Designing a minibinder for an ATP-grasp ribosomal peptide maturase

A loop tryptophan lying beside a helix is the landmark of this site on the target, an ATP-grasp ribosomal peptide maturase from Streptomycetaceae. The helix offers a nonpolar patch bordered by acidic side chains, and the binder is a helical protein of 64 residues.

The target sequence, which may be one domain of the protein: MFQAKVDKAFDVRVTAVGDRLFGVRIDSPDIDWRHRQNLMTCTPVEVPESVACAVMVYLAELRLIYGAFDFAVTASGDWYFLECNPNGQWAWQPPETVEAIAQAIADQLEKGPDA

The starting binder: PPELTPGEREQFVQNSLAVLRVLKRRGQSGRRIRILAGRLAVFLSVDDPELMRSATEEVLNEPN

Predicted starting complex, target first:
Amino acid sequence: MFQAKVDKAFDVRVTAVGDRLFGVRIDSPDIDWRHRQNLMTCTPVEVPESVACAVMVYLAELRLIYGAFDFAVTASGDWYFLECNPNGQWAWQPPETVEAIAQAIADQLEKGPDA
Amino acid sequence: PPELTPGEREQFVQNSLAVLRVLKRRGQSGRRIRILAGRLAVFLSVDDPELMRSATEEVLNEPN
């Protein structure tokens, strides 16, 4: 959709749980890494504060606690938002990232409306 | 509403097990884990109570 004008170096998935964000850089031979996920490599990456703020605003406006955000990142370090999937999957990510996401979700479940 | 594909079912199970194991490691009781598993199904936006129950019982039956 926006790919023709973006000089993408890699994709990033940002998983958001409450106020916690977890970034994973995705290197794939495919322009759309989702096409053949067995061909990609994933490494944790820090999420810039400006991107984190935008993600948090997006969640708040839609009243979401969870979202899987996809970005294209240029060689100069510019992040371009592609989409948000509010029920996106995360178990494919590196094990330490999966554990951190699971801890954040557990925190949300335990602090939820207890009667 | 369409059923989950086999890949989606596997991902749901793995996501659920990851979270439920955290709850168990934190010392939550079995009764509490079953309650929180219901919240987890809602959180993951998947309405498959038998699949969540199976994952929950798997975690509760794991050795400590």
């Amino acid at each position: 959709m926006f790919q023709a004008k973006v000089d993408k170096a890699f994709d990033v998935r940002v998983t958001a749980v409450g106020d916690r964000l977890f970034g994973v850089r995705i290197d794939s031979p495919d322009i759309d890494w989702r096409h053949r996920q067995n061909l990609m490599t994933c490494t944790p990456v820090e999420v810039p504060e400006s991107v984190a703020c935008a993600v948090m605003v997006y969640l708040a406006e839609l009243r979401l606690i969870y979202g899987a955000f996809d970005f294209a990142v240029t060689a100069s370090g510019d992040w371009y938002f592609l989409e948000c999937n509010p029920n996106g999957q995360w178990a494919w990510q590196p094990p330490e990232t999966v554990e951190a996401i699971a801890q954040a979700i557990a925190d949300q479940l335990e602090k939820g409306p207890d009667a | 509403p369409p059923e989950l594909t086999p890949g989606e079912r596997e991902q749901f199970v793995q996501n659920s097990l990851a979270v439920l194991r955290v709850l168990k490691r934190r010392g939550q009781s079995g009764r509490r884990i079953r309650i929180l598993a219901g919240r987890l199904a809602v959180f993951l936006s998947v309405d498959d109570p038998e699949l969540m129950r199976s994952a929950t019982e798997e975690v509760l039956n794991e050795p400590n």

All structures and binding outcomes here are computed predictions, not measurements.

Residues named with numbers up to 64 are the binder's, and those from 65 onward, including the tryptophan W90, are the target's. The binder's first helix sets Q11, N15 and A18 against the W90 loop and V19, V22 and L23 against the target helix, while R25 and R26 pair with acidic residues. Its second helix gathers L36, L40 and F43 around target L109 and extends R32 and R39 toward D114. Each mutant is compared with the parent sequence, meaning the best design so far.

Problem. If the F12L mutant is made, does it lose grip on the target?

Solution. No, its predicted grip stays about the same. F12, in the first helix, has no lasting contact with the target, and leucine only grazes target Q89, so the interface hardly changes. The parent sequence stays.

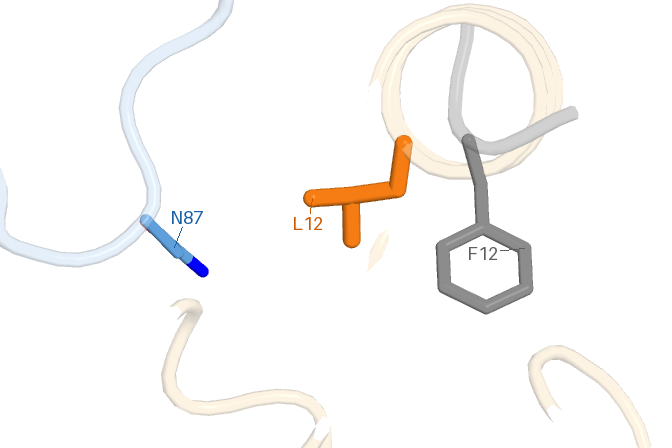
F12L is shown near target N87, with the old side chain gray, the new one orange and target residues blue. The close-ups each come from a single predicted structure, whose polar contacts are dashed; the text counts only contacts that most of the models share.

Problem. Is T5S+L23A a better binder than the parent sequence?

Solution. No, they are predicted to be on par, and neither substitution is kept. Loop position 5 makes no steady contact as threonine or serine. In the first helix, L23 rests on target A106 and E110, which alanine is too short to reach. Binder L36 now meets E110 and may make up some of the loss.

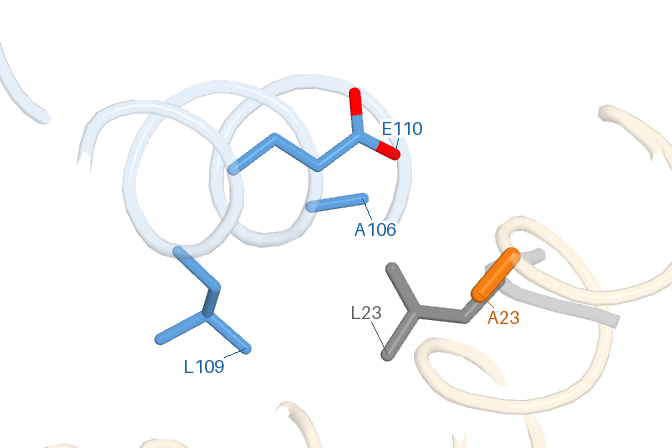
L23A is shown with target A106, L109 and E110.

Problem. What is V19N+R26N likely to do to binding?

Solution. It is predicted to diminish binding greatly, and the mutant is dropped. In the parent's first helix, V19 nestles among target W90, A102, I105 and A106, while R26 hydrogen-bonds to Q103 and forms salt bridges with D107 and E110. The mutant cannot be placed reliably on the target. A polar amide in a nonpolar hollow and the removal of a positive charge are both plausible causes.

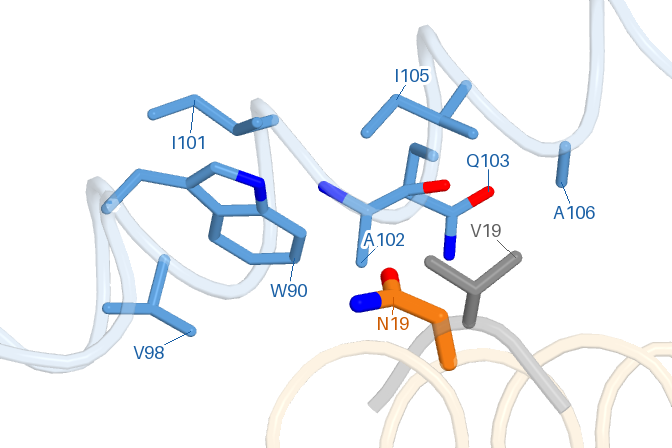
V19N, laid onto the parent's pose, is shown with target W90, A102, I105 and A106.

Problem. What is the net effect on binding of A37F+L44F?

Solution. Essentially no net effect is predicted, so the parent stands. Both positions lie in the second helix, where 37 stays out of contact. L44 only brushes target N87 and W90, whereas the larger phenylalanine lies against Y66, P86 and N87. However, binder A18 leaves W90 and F43 leaves Y66 and I105, so the gains and losses may cancel.

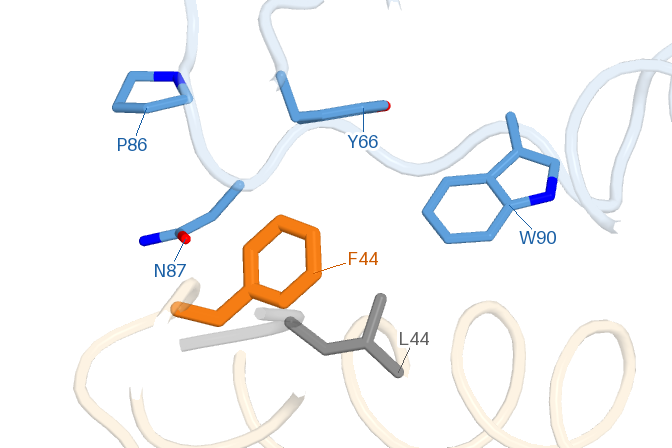
L44F is shown with target Y66, P86, N87 and W90.

Problem. How would you characterise the impact of Q11S+V19W on the bound state?

Solution. The modelled bound state is strongly destabilised, and the mutant is set aside. No dependable arrangement of the complex emerges. Serine shortens the first-helix side chain that lies against target Q89, and tryptophan is probably too large for the space V19 fills between W90 and the target helix. Their separate effects are unknown.

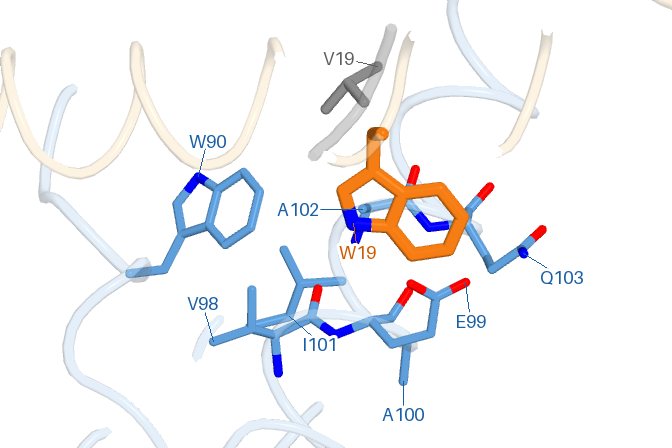
V19W, laid onto the parent's pose, is shown with target W90 and V98 through Q103.

Problem. F12L+G30E would impair recognition of the target. True?

Solution. Not true; predicted recognition improves, and this mutant becomes the parent sequence. L12 again only skims target Q89, and position 30, in the second helix, has no steady contact before or after. Since F12L alone is neutral, the gain points to G30E or to the pairing. The contacts do not explain it, though glutamate generally favors a helix more than glycine does.

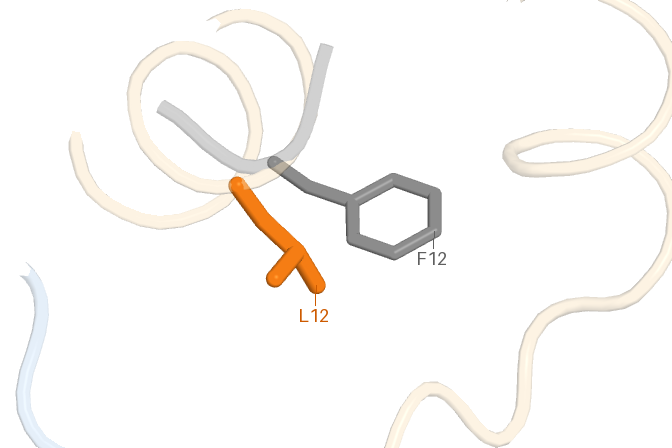
F12L is shown with no target residue close enough to be drawn.

Problem. Does the binder lose grip with L36E?

Solution. Yes, its predicted grip loosens, so leucine stays. Either side chain reaches from the second helix to target L109. Elsewhere, binder R39 gains contact with L109 and V19 loses A106. A carboxylate is probably a poor partner for a nonpolar leucine, especially with the target's acidic E110 nearby.

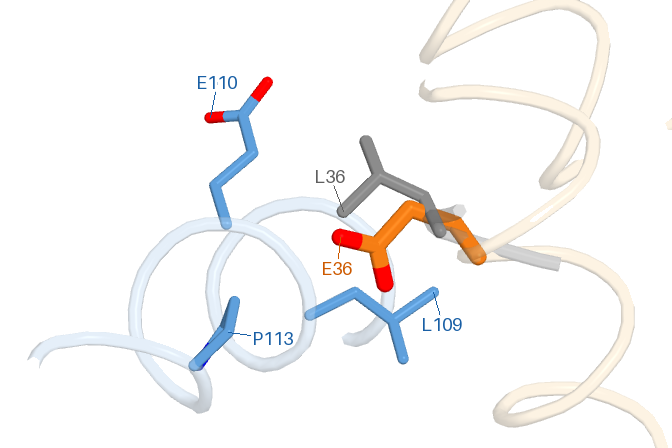
L36E is shown with target L109, E110 and P113.

Problem. Does Q11K+R26V make a better binder than the parent sequence?

Solution. No, it is predicted to be a far poorer binder and is discarded. K11 only flanks target N87 and Q89, where glutamine sat against Q89. V26 touches E99 but gives up arginine's bonds to Q103, D107 and E110. The binder shifts: N15 trades the backbone of target A91 for that of N87, V19 leaves A102 and A106, V22 meets E99 and R32 pairs with E110. Losing R26 may release an anchor, though Q11K could contribute.

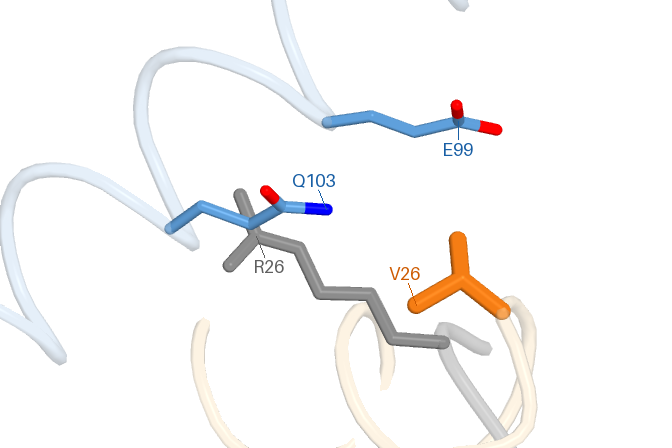
R26V is shown with target E99 and Q103, with the old binder laid onto the new pose.

Problem. What is S45K likely to do to binding?

Solution. Likely nothing, according to the prediction, and serine is retained. In the parent, this loop residue hydrogen-bonds to target N87. Lysine leans against N87 instead, apparently an even exchange.

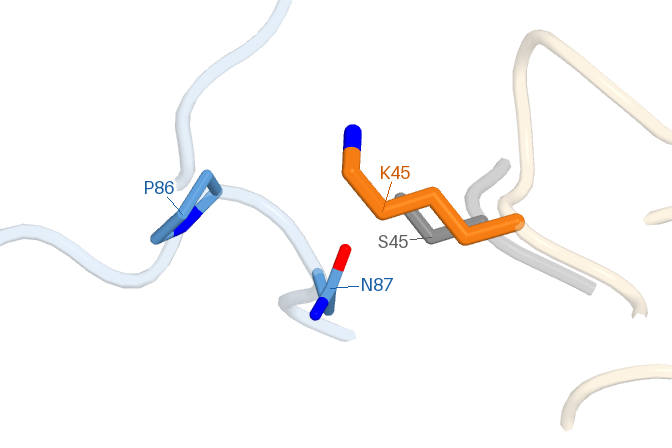
S45K is shown with target P86 and N87.

Problem. What is the net effect when the parent sequence takes R32H?

Solution. A net loss in binding is predicted, so arginine remains. R32, in the second helix, forms a salt bridge with target D114, while the shorter, mostly uncharged histidine holds no contact. This mutant alone cannot show whether the cost comes from the missing bridge or from histidine itself.

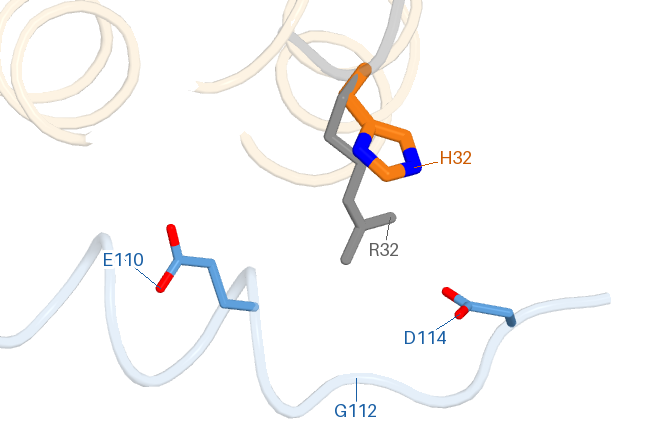
R32H is shown with target E110, G112 and D114.

Problem. How does Q11V+V22Y affect the bound state?

Solution. The modelled bound state is destabilised, and the parent is kept. V11 still meets target Q89, and Y22 covers A102, Q103 and A106 as valine does, but binder R26 loses a hydrogen bond to Q103. The bulky ring may disturb R26, one helical turn away, although Q11V could also matter.

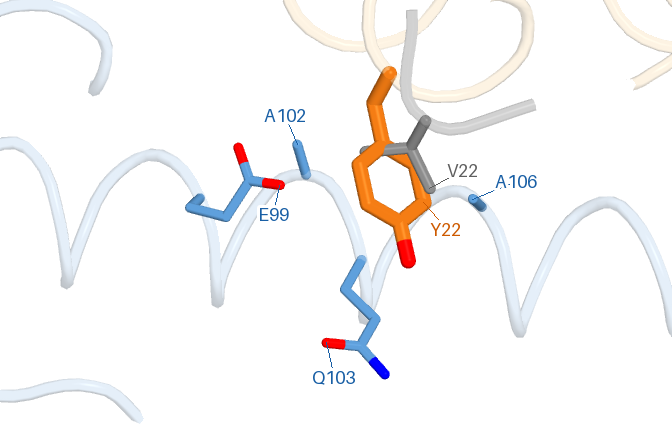
V22Y is shown with target E99, A102, Q103 and A106.

Problem. A18I+R32Y would impair recognition. True?

Solution. Not true; predicted recognition stays about steady, and the parent is unchanged. In the first helix, I18 keeps alanine's contact with target W90 and adds V98. Y32 gives up the D114 salt bridge and only grazes E110, while binder V19 loses A106. Added nonpolar contact may offset the losses, or neither substitution may matter much.

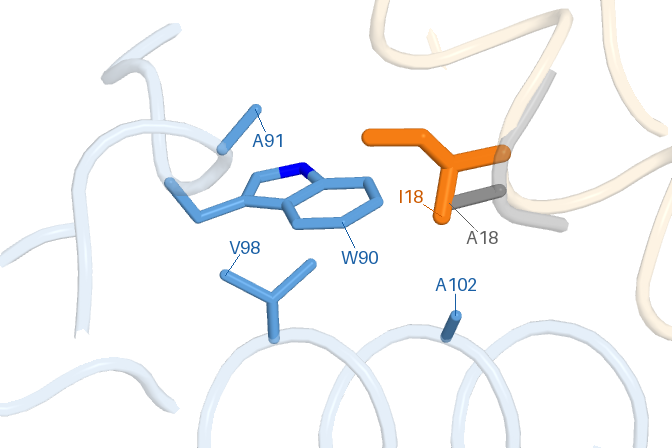
A18I is shown with target W90, A91, V98 and A102.

Problem. If the N15E mutant is made, does it lose grip on the target?

Solution. No, its predicted grip tightens greatly, and it becomes the parent sequence. N15, in the first helix, touches target W90 and hydrogen-bonds to the A91 backbone. Glutamate lies along Q89, W90 and A91, hydrogen-bonding to the backbone of W90 and A91 and to the W90 side chain. Binder Q11 also settles against A91 and bonds to the backbone of A91 and W92. The longer side chain probably brings its carboxylate, a strong hydrogen-bond acceptor, within reach of the loop's NH groups.

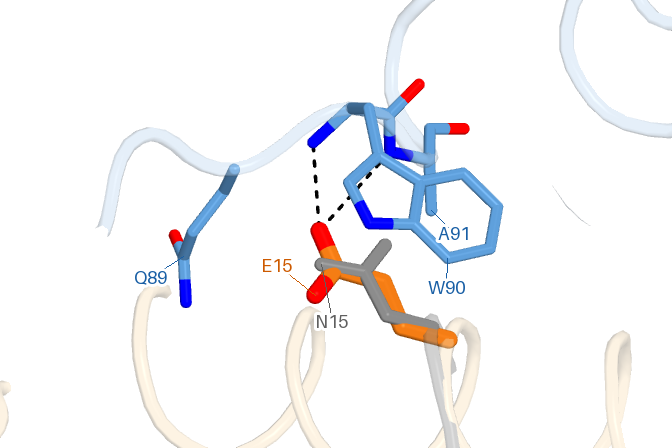
N15E is shown with target Q89, W90 and A91.

Problem. Is the mutant with V22Y alone a better binder than this parent?

Solution. No, it is predicted to be a poorer one, so valine stays. Tyrosine keeps target Q103 and A106 but loses A102. Binder R26 loses its hydrogen bond to the Q103 backbone, and Q11 loses those to A91 and W92. With the substitution now isolated, a reasonable inference is that the large ring keeps the first helix from seating closely.

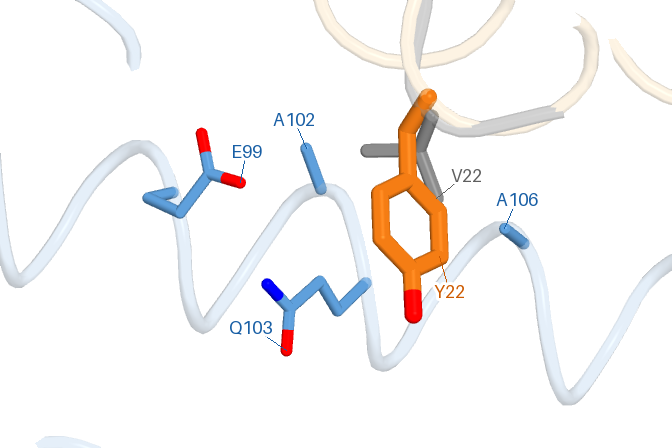
V22Y is shown beside target E99, A102, Q103 and A106.

Problem. What is R39V likely to do to binding?

Solution. Little or nothing is expected, and the parent carries on. R39, in the second helix, hydrogen-bonds to the backbone of target L109 and P113 and lies against G112. Valine simply rests on L109, while binder L36 loses E110 and F43 loses L109. Arginine's bonds near the end of the target chain seem to add little, perhaps because water competes for them.

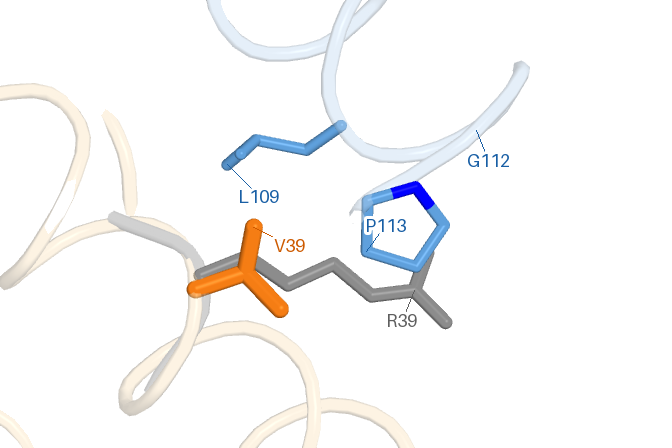
R39V is shown with target L109, G112 and P113.

Problem. What is the net effect on binding of R32S?

Solution. No appreciable net effect is predicted, and serine is not adopted. The salt bridge to target D114 disappears with nothing in its place, and binder R39 loses its hold on G112 and P113. The bridge therefore looks dispensable, at least in this parent.

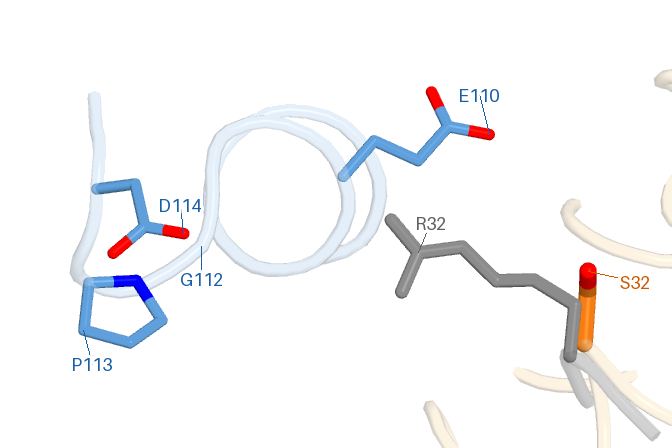
R32S is shown with target E110, G112, P113 and D114.

Problem. How would you characterise the impact of R32Q+L51M on the bound state?

Solution. The modelled bound state is about as stable as before, so the parent stands. Position 51, in the third helix, has no steady target contact either way. Glutamine at 32 loses D114 as serine does, with the same losses at R39. The missing bridge alone thus seems not to explain the cost of R32H, which may reflect histidine or the earlier parent.

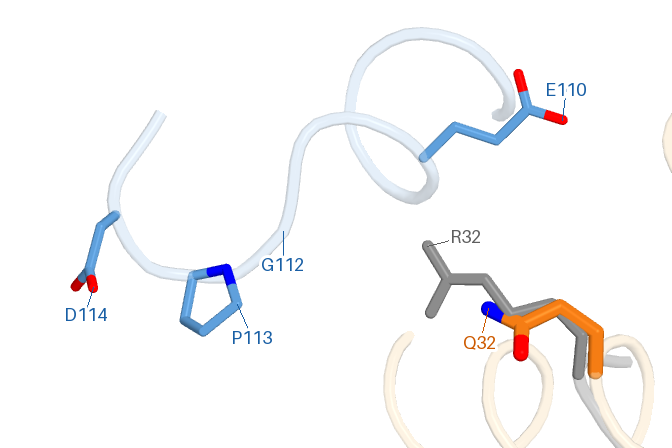
R32Q is shown with target E110, G112, P113 and D114.

Problem. R39W would impair recognition of the target. True?

Solution. Not true; predicted recognition holds roughly steady, and arginine is retained. Tryptophan lacks arginine's hydrogen bonds to the target backbone and only skims L109 and P113. Binder L36 again loses E110, and F43 loses L109. Tolerance of both valine and tryptophan suggests a permissive position at the rim.

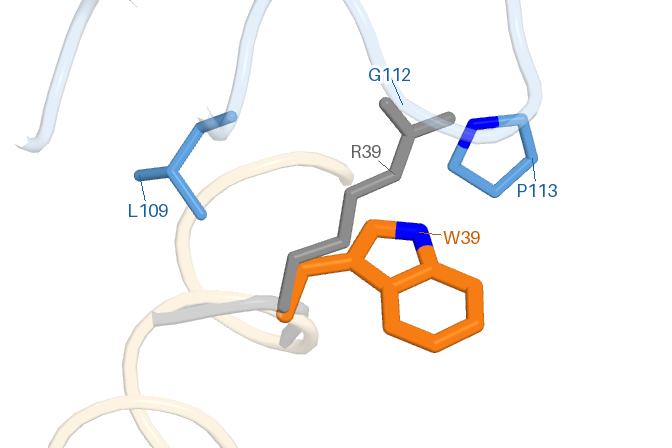
R39W is shown with target L109, G112 and P113.

Problem. Does the binder lose grip with E15I+R32K?

Solution. Yes, its predicted grip loosens greatly, and the mutant is dropped. I15 still lies against target Q89 and W90, but its side chain cannot form hydrogen bonds, and K32 does not hold D114. Binder Q11 loses contact with A91 and L36 with E110, while F43 gains Q108. Because this parent tolerates serine and glutamine at 32, E15I is the likelier cause, though it is not tested alone.

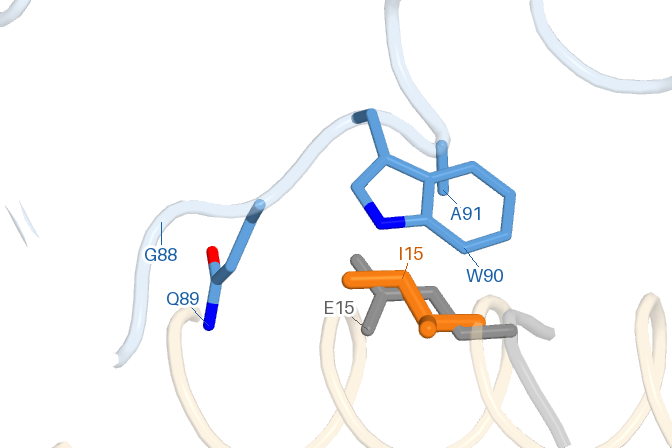
E15I is shown with target G88, Q89, W90 and A91.

The best design in the series carries F12L+N15E+G30E. It is predicted to bind far better than the start, and its interface is modelled with confidence.

Its sequence: PPELTPGEREQLVQESLAVLRVLKRRGQSERRIRILAGRLAVFLSVDDPELMRSATEEVLNEPN

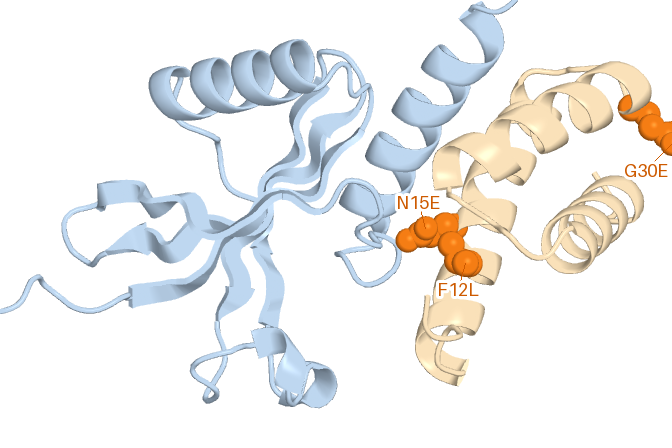
The final complex shows the target in pale blue and the binder in pale orange, with the side chains of F12L+N15E+G30E as orange spheres.

The predictions favor a binder whose first helix engages both the W90 loop and the target helix. The clearest preference is for glutamate at binder position 15, accepting hydrogen bonds from target W90 and A91, with Q11 bonding to the same loop. Compact nonpolar side chains suit 19 and 22, against target A102 and A106, and arginine suits 26, opposite D107 and E110, although the evidence for 11, 19 and 26 comes only from paired substitutions. In the second helix, the predictions favor leucine at 36 against target L109, where L40 and F43 also sit but are never varied. E30, together with L12, is favored for reasons the contacts do not reveal.

Binder positions 39 and 45 tolerate the replacements tried, and 32 accepts serine or glutamate, so a modelled salt bridge or hydrogen bond is not always worth protecting. The predictions argue against tyrosine at 22, a negative charge at 36 and histidine at 32. On the evidence of paired substitutions, they also discourage a polar or very bulky residue at 19, a short uncharged one at 26, and a nonpolar one at 15.